Biochemist: The target is a MarR family winged helix-turn-helix transcriptional regulator from Rhodococcus: MQLLDIHHRLGLEHRTLTRTIDSALRRHGLTHAKFEILDALVSATTAMAIVPLATKLQRHWTTTSSTVERLEAQGLVTRNKNPDNRRQSLVETTARGRAVYSAAQQSLLTLIESP

The starting design is an 80-residue minibinder: SDEEEEAAELANMPFPQIEKKIRRGADILAESMPSEKERKEIYEAAKRIIKKAKKEGLSFKEAIELLDEAKKEVKEKAAQ

Predicted structure:
């Protein structure tokens, strides 16, 4: 098997997987970017400011800020001022956000279990 | 996706929206800056960037690149 053939096959499998993941997430009102933010917030178990969150995800802070705004509009996260540092806004999941995240995560797990 | 929606907004963003997003960007960056001097410098940079964007017709991408450079300069100065 030539190296070019392996590279081509991996590319096809990657695109198929990406489409499958996107489809599963859309059933829950999520994009990949939204799911990543929810996953990071749930995994951290603490509220996070935009710049640290963007750094953790290795994304630009403007992209992260825009996605957080969209999640907030969906009621999946909230932003609150840090009472010990009023200049800092912290993002955290809502109960609905955690429920949507869990349902989406289960949908993705079902894809892995389906041969 | 959110990324695809954002890209479309950036490509066609009018100046009033650019101004609003640069001001909000300065707020976001200032949250990560511990000193008042750093925060003042990033807000002053944002004001200059907004004026330049209006005068020269900068795109949002160009304006954000300038704000990122200002962030780096402010952080480097604080580290000296």
């Amino acid at each position: 098997m030539q190296l070019l053939d392996i590279h081509h096959r991996l590319g096809l499998e990657h695109r198929t997987l990406t489409r499958t993941i996107d489809s599963a997430l859309r059933r829950h009102g999520l994009t990949h970017a939204k799911f990543e933010i929810l996953d990071a917030l749930v995994s951290a178990t603490t509220a996070m400011a935009i710049v640290p969150l963007a750094t953790k995800l290795q994304r630009h802070w403007t992209t992260t800020s825009s996605t957080v705004e969209r999640l907030e509009a969906q009621g999946l996260v909230t932003r609150n001022k840090n009472p010990d540092n009023r200049r800092q806004s912290l993002v955290e999941t809502t109960a609905r956000g955690r429920a949507v995240y869990s349902a989406a995560q289960q949908s993705l797990l079902t894809l892995i279990e389906s041969p | 996706s959110d990324e695809e929606e954002e890209a479309a907004e950036l490509a066609n963003m009018p100046f009033p929206q650019i101004e609003k997003k640069i001001r909000r960007g300065a707020d976001i960056l200032a949250e990560s800056m511990p000193s008042e001097k750093e925060r003042k410098e990033i807000y002053e940079a944002a004001k200059r960037i907004i004026k330049k964007a209006k005068k020269e017709g900068l795109s949002f991408k160009e304006a954000i690149e300038l704000l990122d450079e200002a962030k780096k300069e402010v952080k480097e100065k604080a580290a000296q």

Where do they meet?

Structural biologist: The binder's Ile28, Leu29 and Leu67 pack against the target's Trp61, and its Asp68 hydrogen-bonds to the target's His60 and Trp61. Along the binder's second helix, Arg24 pairs with the target's Glu69, Glu31 rests on the target's Gln88, and Ser32 on its Val51. All structures and outcomes here are computed, with no experimental confirmation.

Biochemist: What's the predicted verdict on S32E?

Structural biologist: Stronger binding. Glutamate keeps serine's contact with the target's Val51 and adds a hydrogen bond to its Gln88, probably thanks to its longer reach. This variant becomes the current lead.

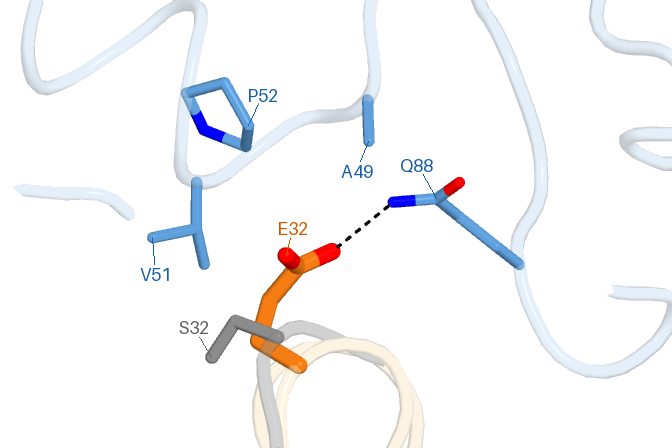
S32E beside the target's Ala49, Val51, Pro52 and Gln88, with the old side chain gray, the new one orange and target residues blue. Throughout, dashed lines are the polar contacts of just the one model drawn; the text counts only contacts that most of the models share.

Biochemist: In which direction does K71E push binding?

Structural biologist: Nowhere much, in the prediction. Neither residue at this fourth-helix position holds a steady target contact. The binder's Asp68 gains packing on the target's His60 but loses its hydrogen bond to Trp61, and the binder's Glu6 loses a salt bridge to the target's Arg70. The lead stands.

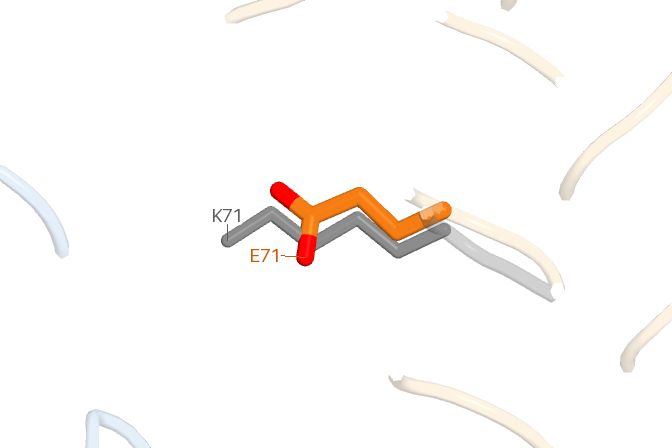
K71E, with no target residue close enough to draw.

Biochemist: Does E31D leave binding intact?

Structural biologist: No, it is predicted to impair it. Aspartate still touches the target's Gln88 and adds a hydrogen bond to the Ser89 backbone, but the binder's Glu32 loses its bond to Gln88. The shorter acid may shift the local fit, so Glu31 stays.

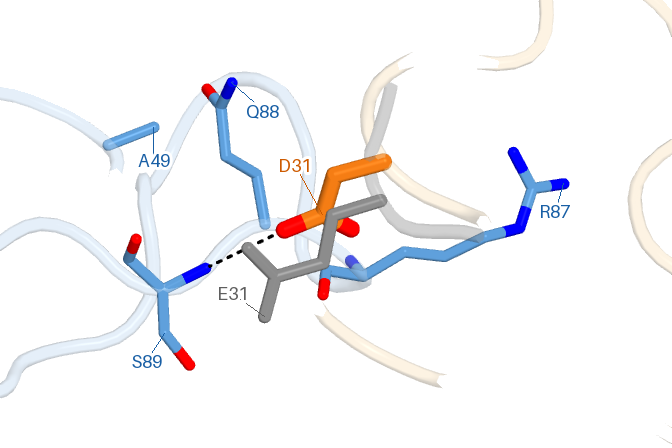
E31D near the target's Ala49, Arg87, Gln88 and Ser89.

Biochemist: What's the verdict on E31Y?

Structural biologist: Weaker predicted binding. The ring spreads across the target's Asn85, Arg87 and Gln88, but the binder's Glu32 again loses its hydrogen bond, and its Arg39 parts from Arg87. Broader contact apparently doesn't repay disturbing the neighbors.

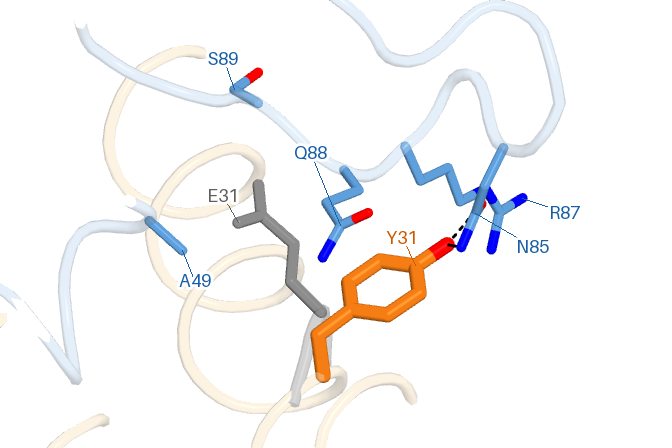
E31Y near the target's Ala49, Asn85, Arg87, Gln88 and Ser89.

Biochemist: Which way does E6I+R24K+K51A move things?

Structural biologist: Predicted binding stays put. Ile6 trades a salt bridge with the target's Arg70 for packing on Ser66 and Arg70, while the binder's Glu5 and Glu3 pair with the target's Arg70 and Arg59. Lys24 keeps the salt bridge to Glu69 with less packing, and position 51 has no steady contact either way. None is carried forward.

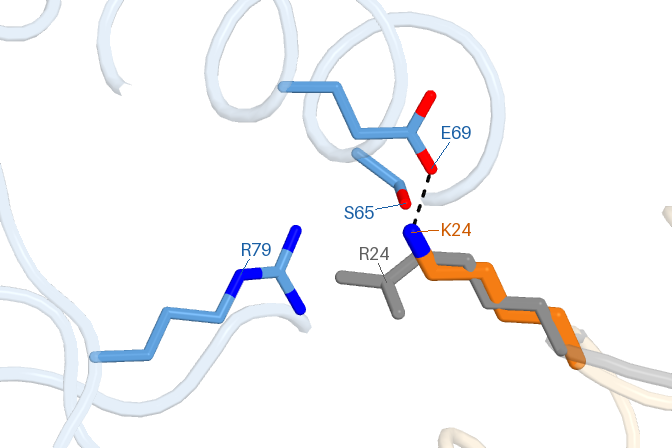
R24K near the target's Ser65, Glu69 and Arg79.

Biochemist: Does binding hold with E9Y+G25M+D68L?

Structural biologist: No, the prediction is far worse, with no reliable bound arrangement. Glu9 only grazes the target's Arg70 in the lead, and Gly25 its Trp61. Methionine could crowd that tryptophan, and leucine cannot make Asp68's side-chain hydrogen bonds, but the blame can't be divided.

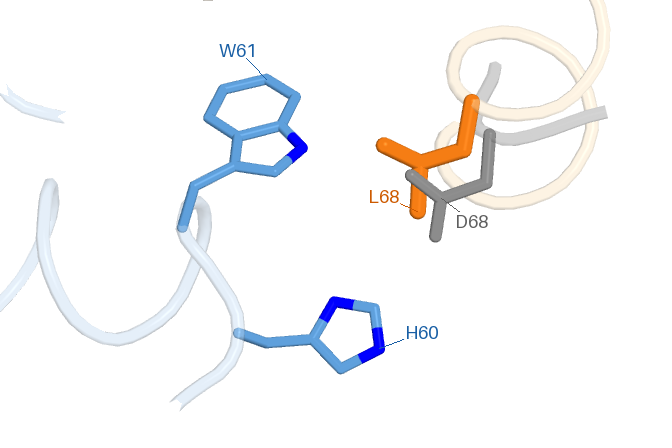
D68L near the target's His60 and Trp61.

Biochemist: How is E31T judged?

Structural biologist: Much weaker predicted binding, and the binder can't be placed with confidence. Threonine is short, uncharged and branched near the backbone, so it may suit both the helix and the target's Gln88 less well than glutamate.

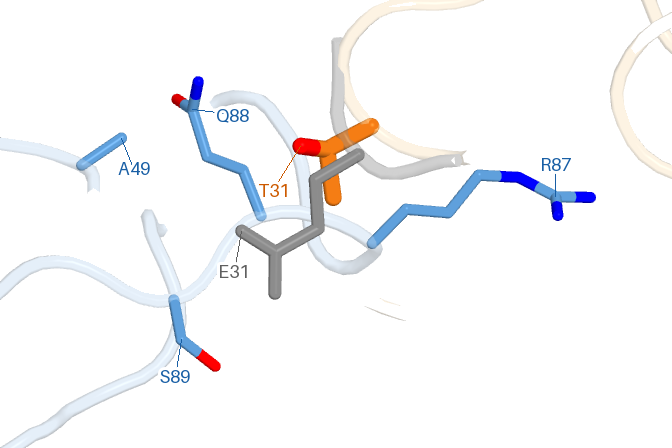
E31T near the target's Ala49, Arg87, Gln88 and Ser89.

Biochemist: Where does E31K send binding?

Structural biologist: Steeply downward in the prediction, again without a trustworthy complex. Lysine has the length to reach the target's Gln88, but it reverses the charge near the target's Arg87, so repulsion is plausible.

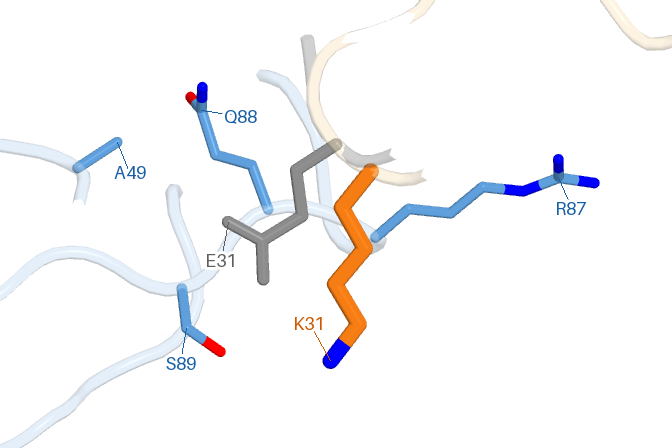
E31K near the target's Ala49, Arg87, Gln88 and Ser89.

Biochemist: Is binding preserved with E32P?

Structural biologist: No, it is predicted to suffer badly, and no dependable placement emerges. Proline cannot reproduce glutamate's hydrogen bond to the target's Gln88. Lacking a backbone NH, it may also distort the helix where it meets the target's Val51.

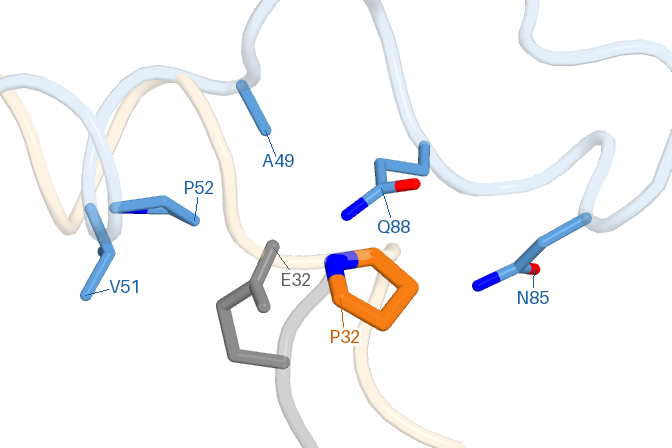
E32P laid onto the earlier design's pose, near the target's Ala49, Val51, Pro52, Asn85 and Gln88.

Biochemist: What's the call on E31N?

Structural biologist: Weaker binding is expected. Asparagine leaves the target's Gln88 to pack on Arg87 and hydrogen-bond to its backbone. Being shorter and neutral, it seems an inadequate substitute, and the lead still carries S32E alone.

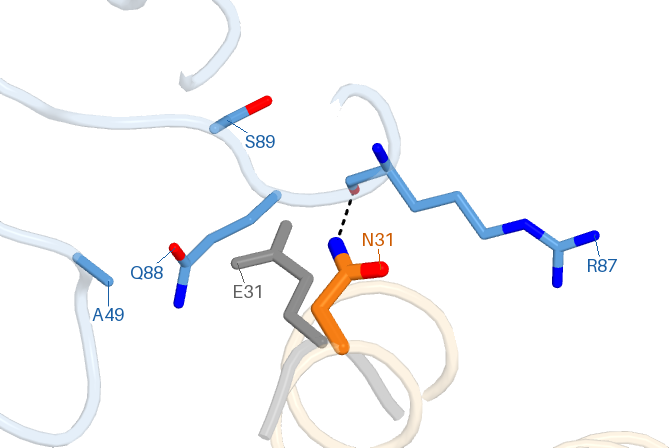
E31N near the target's Ala49, Arg87, Gln88 and Ser89.

Biochemist: In which direction does R24K+F60Y+E65K push binding?

Structural biologist: Upward, by prediction. Lys24 retains the salt bridge to the target's Glu69 and, like arginine, sits near the positive Arg79. In the fourth helix, Tyr60 brushes the target's Thr62, where phenylalanine had no steady contact, and position 65 has none before or after. These small changes don't clearly explain the gain or single out a mutation. All three enter the current lead.

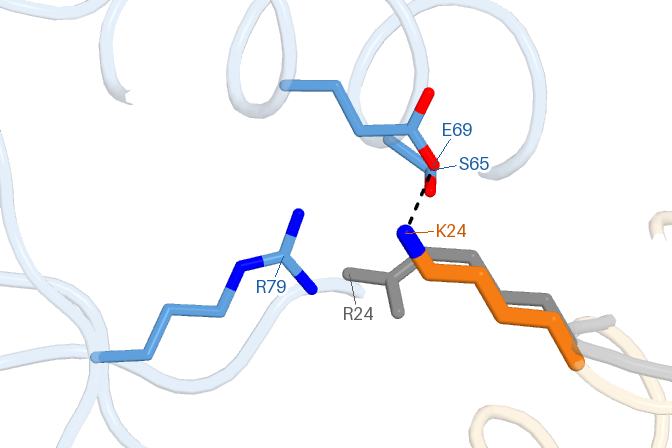
R24K near the target's Ser65, Glu69 and Arg79.

Biochemist: Does K71E leave binding intact on this background?

Structural biologist: Yes, and it is predicted to improve it, so it joins the lead. Position 71 still has no steady target contact, leaving the gain unexplained. Since the same mutation was neutral earlier, its effect may depend on the surrounding sequence.

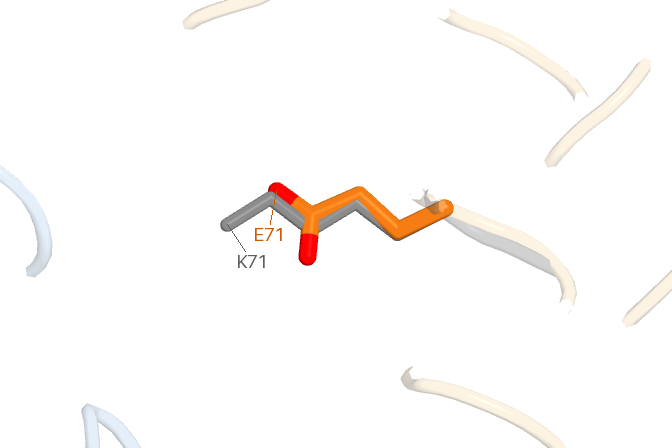
K71E, with no target residue within drawing range.

Biochemist: What's the verdict on V74I?

Structural biologist: No real predicted change. Both side chains are branched and hydrophobic, and neither steadily engages the target from this spot in the fourth helix. Valine stays.

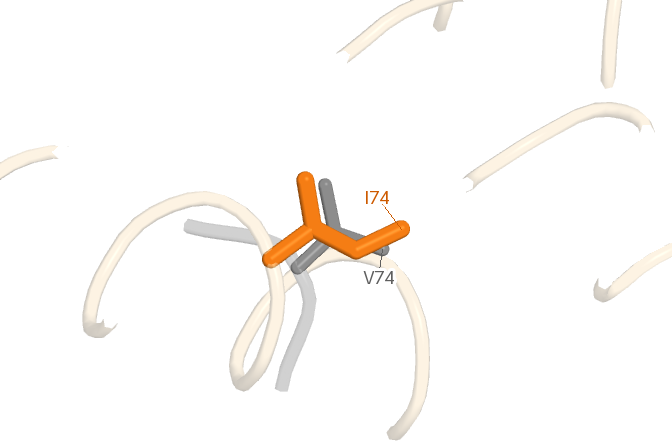
V74I, with no target residue near enough to show.

Biochemist: Which way does E31D move the current lead?

Structural biologist: Sharply downward in the prediction, further than before. Aspartate touches the target's Gln88 just as glutamate does, so the contacts don't account for the drop. Still, keeping the charge appears insufficient without the length.

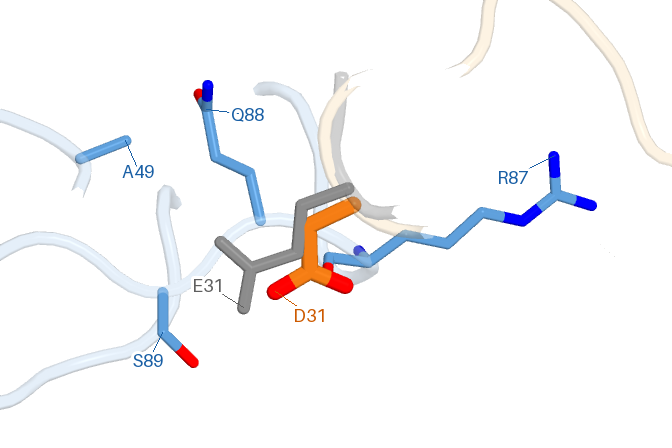
E31D near the target's Ala49, Arg87, Gln88 and Ser89.

Biochemist: Does binding hold with L67Q?

Structural biologist: No, the predicted loss is large. Glutamine still lies against the target's Trp61, but a polar amide is probably a poorer partner for that ring than leucine. New contacts don't rescue it: the binder's Asp2 meets the target's Thr31 and Lys34, and the binder's Glu31 meets Arg87.

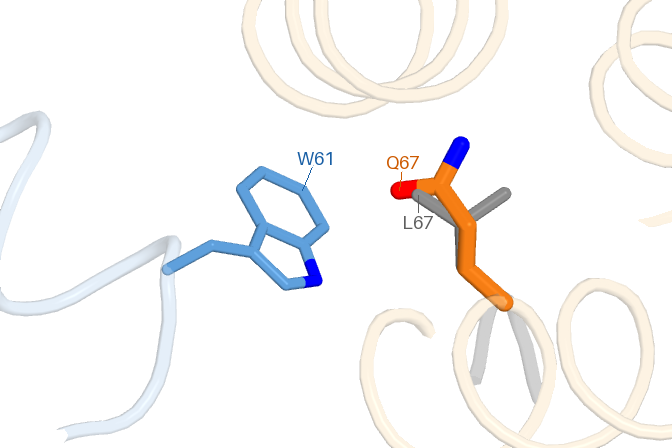
L67Q beside the target's Trp61.

Biochemist: How does E6I+L10E+V74I fare?

Structural biologist: Predicted binding is about the same. None of the original residues has a steady target contact in this lead. From the first helix, Ile6 now packs on the target's Ser66 and Glu10 skims it, while Ile74 stays clear. These peripheral contacts seem to add little, and the lead is unchanged.

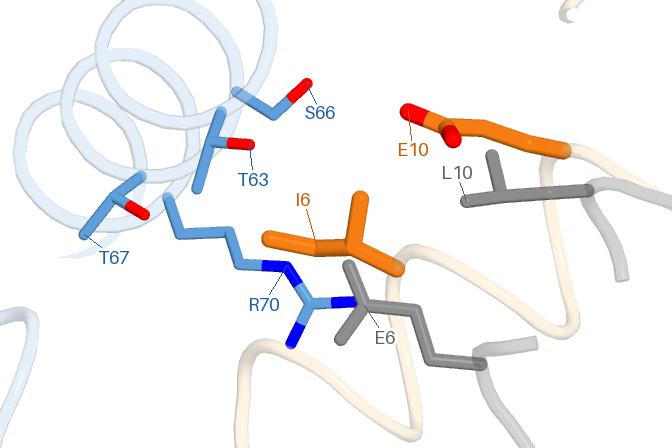
E6I and L10E near the target's Thr63, Ser66, Thr67 and Arg70.

Biochemist: Where does E36A send binding?

Structural biologist: Nowhere, as modelled. Neither side chain at this third-helix position steadily touches the target. The binder's Glu31 picks up a hydrogen bond to the target's Ser89 backbone without evident benefit, and the mutation isn't kept.

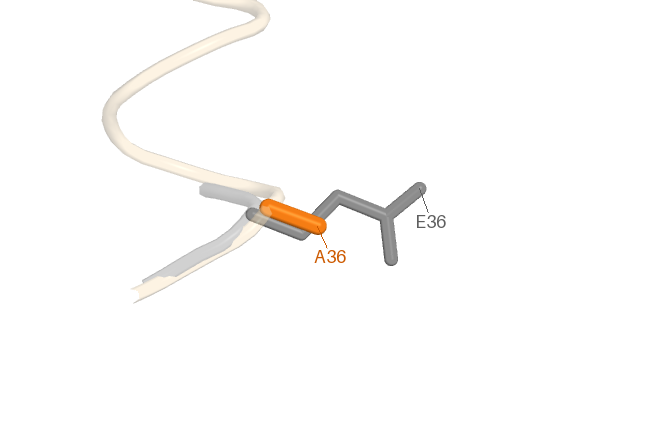
E36A, with no target residue close enough to draw.

Biochemist: Is binding preserved with I28W?

Structural biologist: No, it is predicted to fall a long way. Tryptophan keeps isoleucine's contacts with the target's Ile50 and Trp61 and extends to Ser65, while the binder's Glu31 gains contacts with Arg87 and Ser89. But the binder's Asp68 loses its hydrogen bond to Trp61, suggesting that the bulky ring upsets a snug fit.

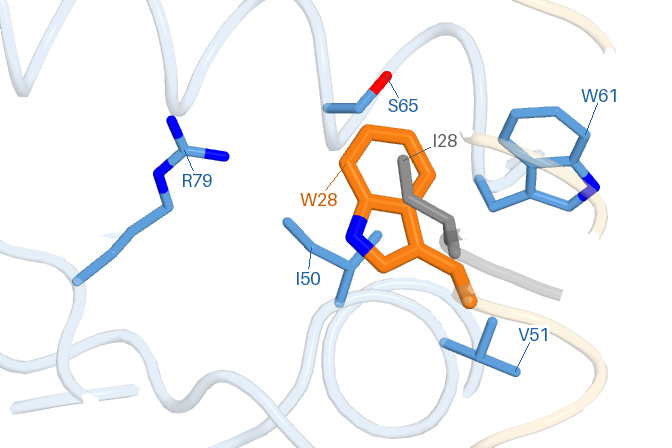
I28W among the target's Ile50, Val51, Trp61, Ser65 and Arg79.

Biochemist: What's the verdict on G25S?

Structural biologist: Far weaker predicted binding. Serine presses on the target's Trp61, which glycine only grazes, and the binder's Ile28 and Leu67 both lose contact with that ring. New contacts from the binder's Asp2 and Glu6 don't compensate. Glycine seems to leave room that the tryptophan needs, which also fits the earlier variant containing G25M.

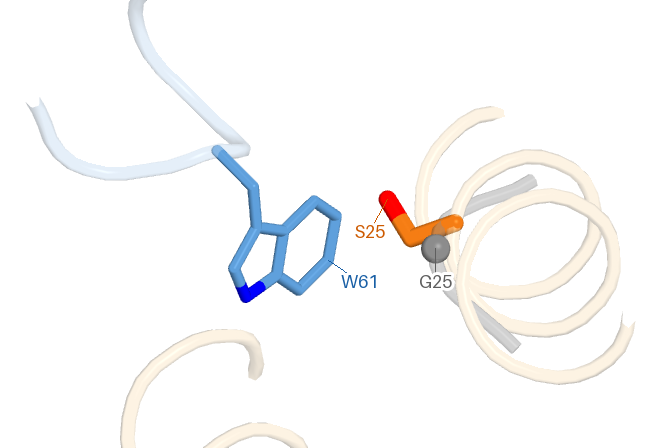
G25S beside the target's Trp61.

Biochemist: Which design comes out best overall?

Structural biologist: The one carrying R24K+S32E+F60Y+E65K+K71E, with a confidently modelled interface and far better predicted binding than the start: SDEEEEAAELANMPFPQIEKKIRKGADILAEEMPSEKERKEIYEAAKRIIKKAKKEGLSYKEAIKLLDEAEKEVKEKAAQ

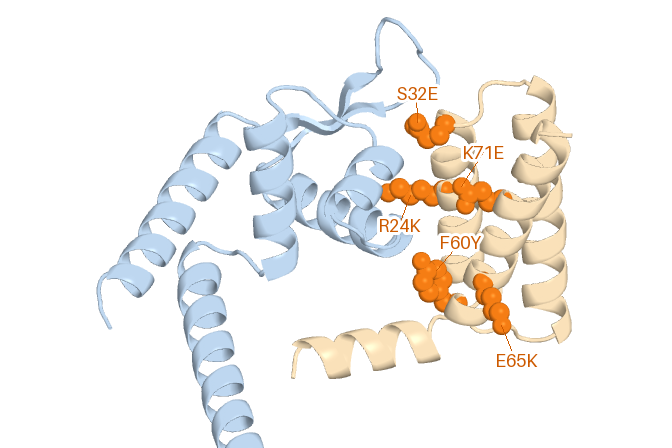
The final complex, with the target pale blue, the binder pale orange and side chains that differ from the start as orange spheres.

Biochemist: So what does this target want from a binder?

Structural biologist: The predictions favor a close hydrophobic fit around the target's Trp61, built from the binder's Ile28, Leu29, Ile64 and Leu67, with Gly25 leaving space and Asp68 hydrogen-bonding at the edge. They favor glutamates at binder positions 31 and 32, both meeting the target's Gln88, and a positive side chain at 24 facing its Glu69. Tyr60, Lys65 and Glu71 belong to the best design, though their roles are unclear.

They disfavor added bulk at 25 or 28, a polar residue at 67, proline at 32, and every replacement tried at 31, whether shorter, aromatic or positive. Extra peripheral contacts bring little predicted benefit and don't make up for disturbing the fit around Trp61 and Gln88.